Seminar: exploring a minibinder for a D-alanine–D-alanine ligase family protein

The target is a D-alanine–D-alanine ligase family protein from *Rathayibacter*, and the sequence may be one domain of it: MLIEQFVVGTEVAVGVLDLGDGPFALPPVEIEPVEGRYTFEARYNAGETRFYTPARLADEVLAEVSRVAVAVHEVLGLRHLSRIDFIVDAAGQPWFFDANVLPGMTETSTVPQAIEASGRYLGDVYSNLARLAATH
The binder, which serves as the first baseline, is an 88-residue minibinder: MEITVNGTTYDVAVLEGPGPPMFIAESDELLVVAYFELNEDGTYTETALFFDENGRQISDAVEDIVESEDDFLEALEEAVERGEELLQ

Structure prediction before any mutation:
Amino acid sequence: MLIEQFVVGTEVAVGVLDLGDGPFALPPVEIEPVEGRYTFEARYNAGETRFYTPARLADEVLAEVSRVAVAVHEVLGLRHLSRIDFIVDAAGQPWFFDANVLPGMTETSTVPQAIEASGRYLGDVYSNLARLAATH
Amino acid sequence: MEITVNGTTYDVAVLEGPGPPMFIAESDELLVVAYFELNEDGTYTETALFFDENGRQISDAVEDIVESEDDFLEALEEAVERGEELLQ
Repeated sequence: MLIEQFVVGTEVAVGVLDLGDGPFALPPVEIEPVEGRYTFEARYNAGETRFYTPARLADEVLAEVSRVAVAVHEVLGLRHLSRIDFIVDAAGQPWFFDANVLPGMTETSTVPQAIEASGRYLGDVYSNLARLAATH
Repeated sequence: MEITVNGTTYDVAVLEGPGPPMFIAESDELLVVAYFELNEDGTYTETALFFDENGRQISDAVEDIVESEDDFLEALEEAVERGEELLQ
């Protein structure tokens, strides 16, 4: 029997946004499942997820995962907005495992949080995306 | 495309992807984003977001169940109507 290796580390989502001037990475968002004390509600298995924006990683790690996210977006030929998902290991190396196109596919709270963390109003971003989509 | 809700015309952009599209309805005073996620039972969960003329979110997101893709436009119109109520 082969024991399957898996990557252990921090789950990070990076939004990649293109407002017409080329893609750029939004602040990486850390996704942490909460393993808190179970209370009365625990019998519903209502797992909670915590988000940290930016992810609680060293600045050089944040920069590297951001660079890789943009590269993935470009290599895959993605447009407008994507979410690139990683596990970042203890050495700070990002491991890409999923790419999601457009926020409505798999968007939860990560991309909107990243947009706000970048100092943008979320509505202005959506207005710009609407204008870009209308041109083609 | 355009829709009209309570006498106000909204420009509607459809952002396409591999899954259900995202709709963005915009007037001078209100921007509404509606997106849909397919459920295991074949229905969709609509999430609606509401923004004022300054791009500021004006309420928590609203979720609803939509039976099929044929209902997306009606669901968008209902979300726009909800957004108009929030502005009052």
Structures and effects alike are computed, not measured: we judge each change by how a structure prediction model scores the interface with and without it, so real binding remains unknown.

1. The first variant carries the mutations L31E and F51T. In the baseline, L31 on strand 4 touches the target's Y126 and S127, while F51 on strand 5 covers L122, G123 and Y126. The variant is expected to be a much weaker binder, and the model no longer places it reliably. Both mutations remove greasy bulk, and L31E adds a charge, which probably suits this largely nonpolar contact poorly. The two effects can't be separated.

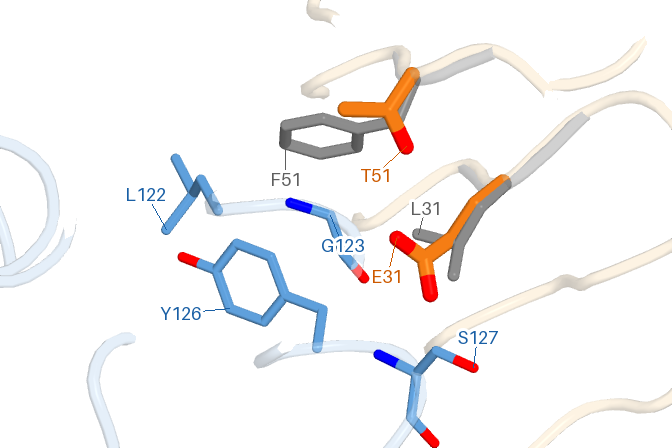
Close-up of L31E and F51T laid onto the earlier design's pose, with the old side chains gray, the new ones orange and the target's L122, G123, Y126 and S127 blue. These views use one predicted model apiece and draw its polar contacts as dashes; the discussion ignores those that don't recur across predictions.

2. Next come F51Y and G55I, again on the starting design. F51 covers L122, G123 and Y126 of the target; G55, in a loop, pairs its backbone with the backbone of G123. Together these mutations are expected to make a much weaker binder, again without a trustworthy placement. Tyrosine keeps the aromatic ring but adds a polar hydroxyl, perhaps unwelcome beside L122. Isoleucine at 55 may be just as much to blame.

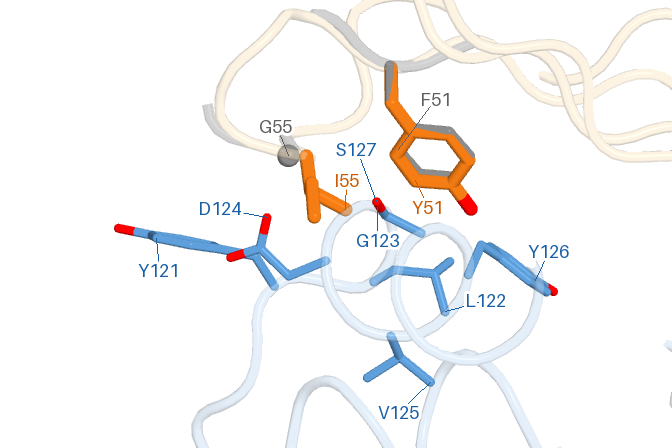
Close-up of F51Y and G55I laid onto the earlier design's pose, with target residues Y121 to S127.

3. This variant combines E26I and Y35R. On strand 3, E26 hydrogen-bonds to the target's S127; on strand 4, Y35 rests against G104. The result is expected to be a weaker binder. R35 does find partners, hydrogen-bonding to the backbone of L102 and touching M105, which the binder's T47 now also meets. I26, however, only grazes A130. Losing the polar link to S127 is a plausible cost, since isoleucine's side chain can't hydrogen-bond.

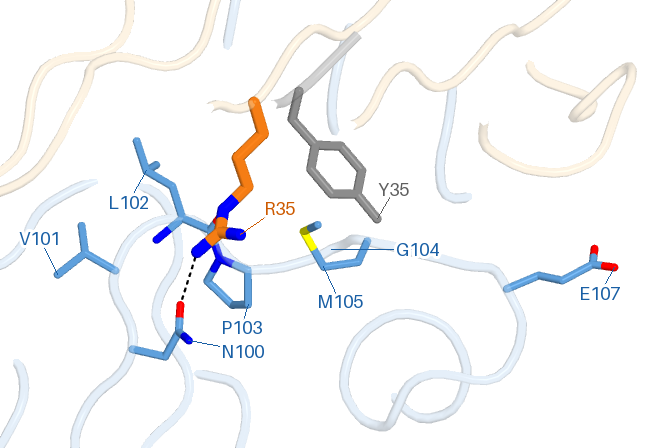
Close-up of Y35R, with target residues N100, V101, L102, P103, G104, M105 and E107.

4. Now V33W and Y35Q, with the starting design still the baseline. V33 on strand 4 touches the target's Y126, and Y35 touches G104. A much weaker binder is expected. W33 keeps Y126 and adds M105, while Q35 hydrogen-bonds to the backbone of M105. Yet the binder's M22 and L49 both lose Y126, and L15 loses L129. Perhaps the bulky tryptophan crowds its neighbors away from that tyrosine.

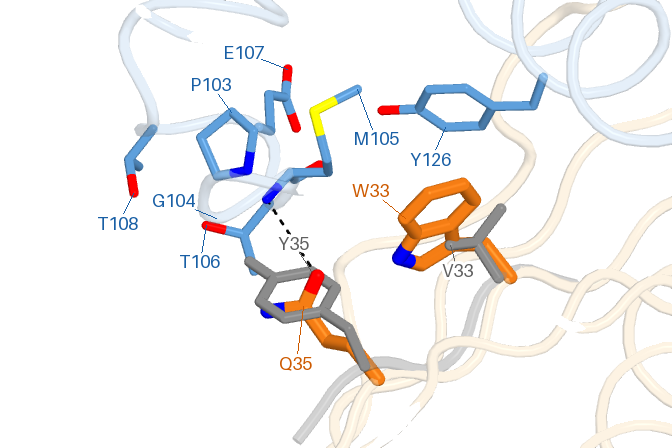
Close-up of V33W and Y35Q, with target residues P103, G104, M105, T106, E107, T108 and Y126.

5. L31F and L49H change two leucines: L31, against the target's Y126 and S127, and L49 on strand 5, against Y126. The variant is expected to be a much weaker binder, and its pose is too uncertain to read contacts from. Phenylalanine is still greasy but larger, so L31's site may be sensitive to size as well as polarity. Histidine at 49 could also contribute.

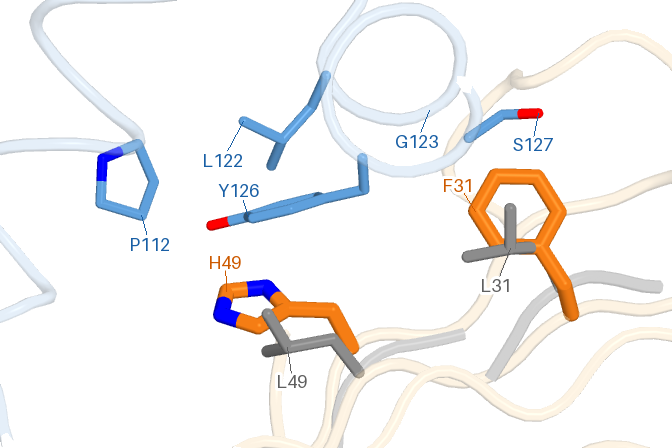
Close-up of L31F and L49H, with target residues P112, L122, G123, Y126 and S127.

6. A13M and P18F both enlarge a side chain. A13 on strand 2 sits against the target's A130, and P18, in a loop, against V101. With both mutations, the design is expected to be a much weaker binder, with no dependable pose. A13 faces another small alanine, so there may be little room for methionine, though P18F could equally be the problem.

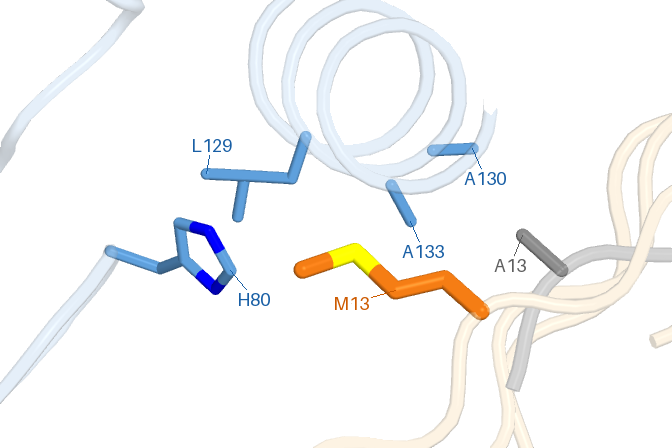
Close-up of A13M, with target residues H80, L129, A130 and A133.

7. E37Q and L49K follow. E37 on strand 4 makes only marginal contact with the target's M105; L49 lies against Y126. This variant is expected to bind about as well as the baseline, which therefore stays. Neither new side chain holds a steady contact, and elsewhere L15 loses L129 and Y35 loses G104. The contacts don't explain why these losses appear to cost nothing.

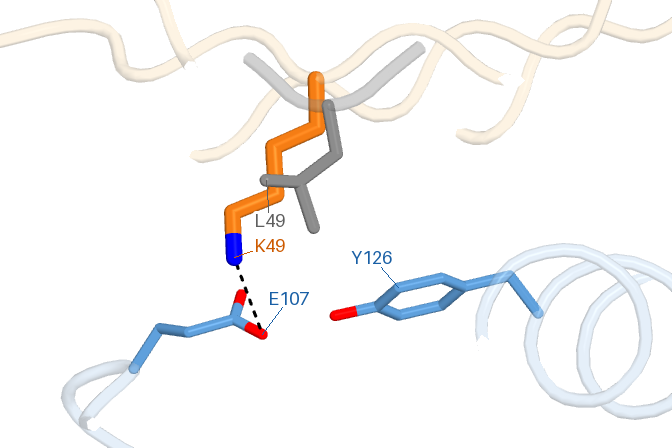
Close-up of L49K, with target residues E107 and Y126.

8. L15F and L31Q return to the greasy core. L15 on strand 2 touches the target's L102, L129 and A133, and L31 touches Y126 and S127. Expect a much weaker binder, once more with no reliable placement. Glutamine is about leucine's size but polar, a likely mismatch at 31; the larger ring at 15 may matter too.

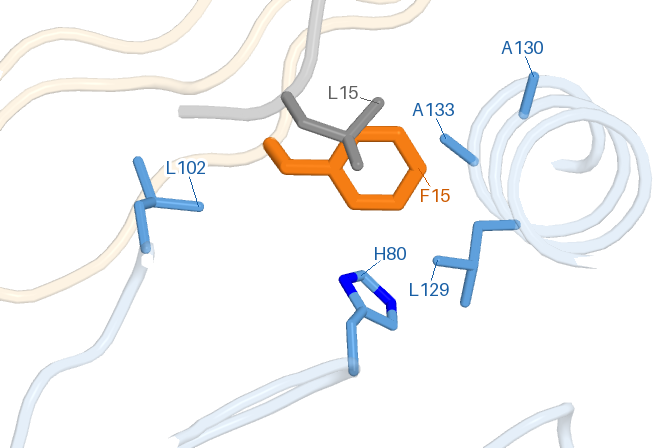
Close-up of L15F, with target residues H80, L102, L129, A130 and A133.

9. Y35Q and F51Q put a glutamine at each of two aromatic positions, one touching the target's G104 and the other L122, G123 and Y126. The variant is expected to be a weaker binder, and it settles in a different pose. There, Q35 touches W95 and F96 and hydrogen-bonds to the backbone of F96, while Q51 hydrogen-bonds to D98. Without its two aromatic rings, the binder may have less holding it to the original site.

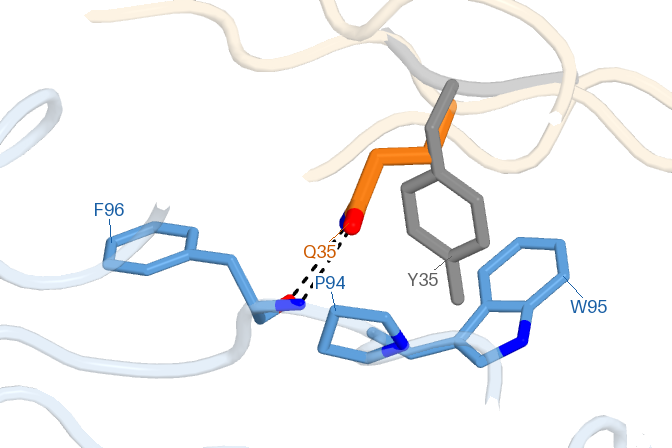
Close-up of Y35Q, the old binder laid onto the new pose, with target residues P94, W95 and F96.

10. Y35R now appears with G55H. Y35 touches the target's G104, and G55 pairs backbone to backbone with G123. This combination is expected to be a stronger binder and becomes the new baseline, so R35 and H55 carry forward. R35 hydrogen-bonds to the backbone of L102 and P103 and touches P103, G104 and M105. H55 touches G123 and D124 and hydrogen-bonds to D124, a polar match that probably helps. L31 shifts from Y126 to G123, while V33 and T47 gain M105.

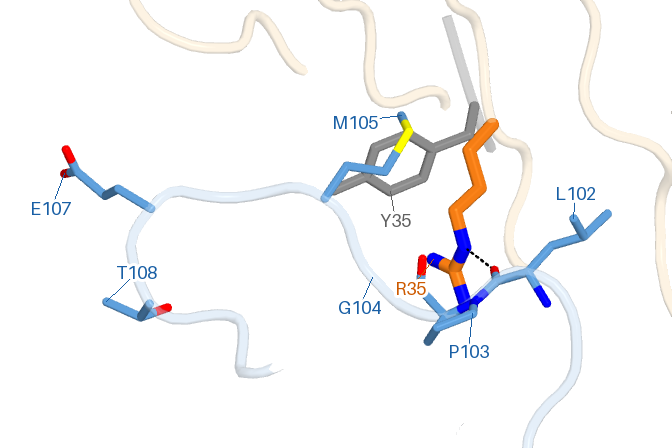
Close-up of Y35R, with target residues L102, P103, G104, M105, E107 and T108.

11. On the new baseline, M22I and F51Q are tried. M22 on strand 3 touches the target's L102 and Y126; F51 still covers L122, G123 and Y126. The variant is expected to be a much weaker binder, without a dependable pose. Replacing an aromatic ring with a polar side chain at 51 is a likely cause, but M22I is not cleared.

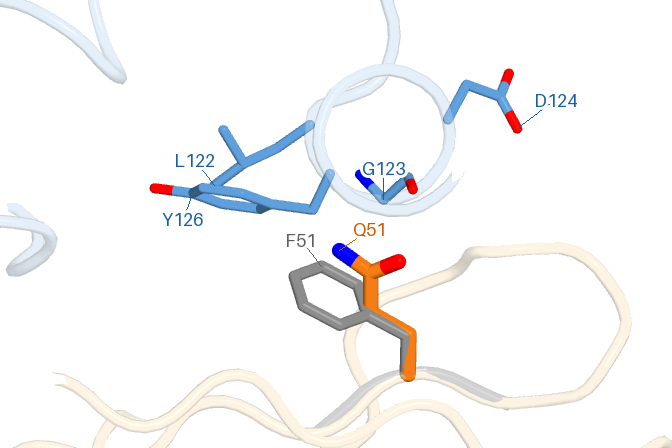
Close-up of F51Q laid onto the earlier design's pose, with target residues L122, G123, D124 and Y126.

12. L49Q and F51L are neighbors on strand 5. L49 touches the target's M105 and Y126, and F51 covers L122, G123 and Y126. A much weaker binder is expected, even though Q49 hydrogen-bonds to Y126 and to the backbone of M105. L51 reaches only Y126, and R35 loses its bond to P103. The smaller leucine probably can't cover what phenylalanine did.

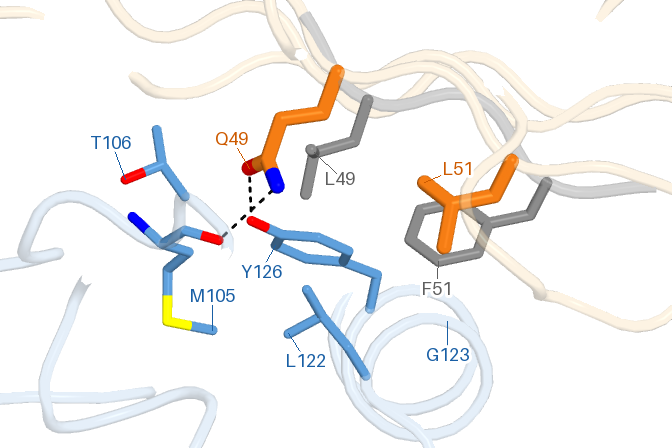
Close-up of L49Q and F51L, with target residues M105, T106, L122, G123 and Y126.

13. L31R and R35K both fall on strand 4. L31 now touches the target's G123, while R35 bonds to the backbone of L102 and P103 and touches P103, G104 and M105. The pair is expected to make a much weaker binder, and no pose can be trusted. R35K keeps the positive charge, whereas L31R puts one in place of a greasy side chain, so L31R is the likelier culprit, though this is unproven.

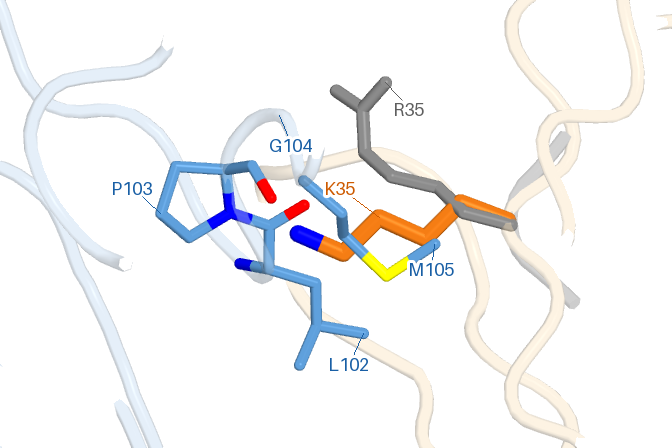
Close-up of R35K laid onto the earlier design's pose, with target residues L102, P103, G104 and M105.

14. E16L and I24L are milder swaps. E16 on strand 2 has no steady contact with the target; I24 on strand 3 touches Y126 and A130. The variant is expected to be a weaker binder. L24 keeps both contacts and L16 makes none, while L15 loses H80. That single loss hardly explains the result.

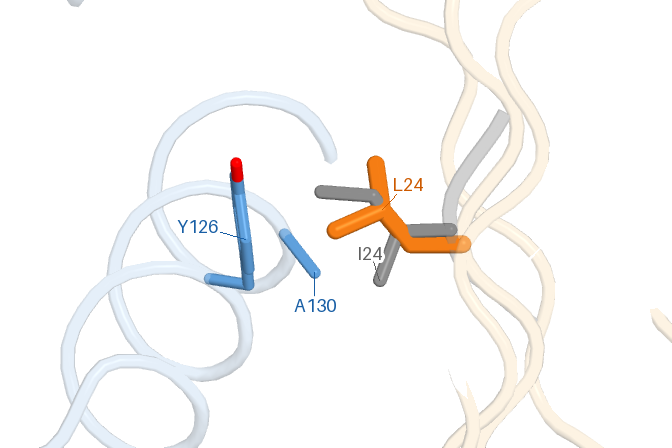
Close-up of I24L, with target residues Y126 and A130.

15. V14R and E26M come next. V14 on strand 2 just grazes the target's A133, and E26 hydrogen-bonds to S127. This, too, is expected to be a weaker binder. R14 still only grazes A133, and M26 touches A130 instead of bonding to S127. L31 also loses G123, and R35 its bond to P103. As with E26I, a greasy side chain can't replace the polar link, which may be the cost.

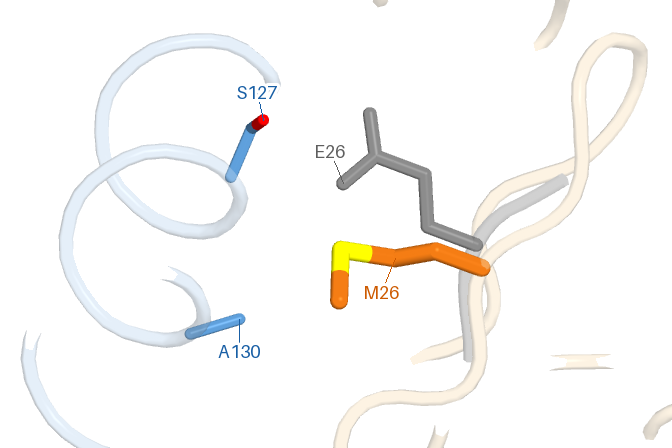
Close-up of E26M, with target residues S127 and A130.

16. P21A and E85R lie away from the interface: neither P21 on strand 3 nor E85 on the helix has a steady contact with the target. The variant is expected to be a stronger binder, and both mutations join the baseline. Neither new side chain touches the target, and L15 even loses L129, so the contacts don't explain the gain.

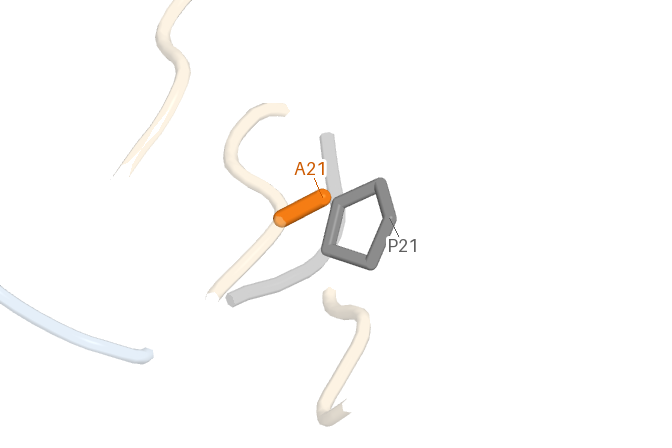
Close-up of P21A, with no target residue close enough to be drawn.

The best design is therefore this last one, with Y35R, G55H, P21A and E85R. It is expected to be a much stronger binder than the starting design.

Final design: MEITVNGTTYDVAVLEGPGPAMFIAESDELLVVARFELNEDGTYTETALFFDENHRQISDAVEDIVESEDDFLEALEEAVERGERLLQ

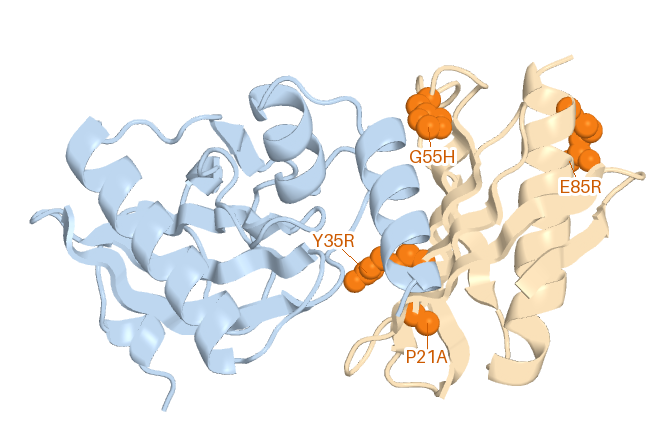
The whole final complex, target pale blue and binder pale orange, with the side chains that differ from the start shown as orange spheres.

What does this target want from a binder? The predictions favor a greasy center around the target's L122, G123 and Y126, with leucine at binder position 31 and phenylalanine at 51. Every replacement tried at either position comes out weaker, though always alongside a second mutation. Around it, they favor keeping A13, L15, P18, M22 and I24, each changed only once and never alone. Position 26 wants a side chain that can hydrogen-bond to S127; both greasy substitutes accompany weaker predictions. At the edges, polar side chains look useful: arginine at 35 for the backbone near L102, and histidine at 55 for D124. Arginine's benefit depends on its company, since it also appears in a weaker pair. Position 49 is less clear, as lysine is tolerated there in one pair. The things to avoid are charge or polarity at 31, loss of the phenylalanine at 51, and trust in new hydrogen bonds alone to make up for lost greasy contact.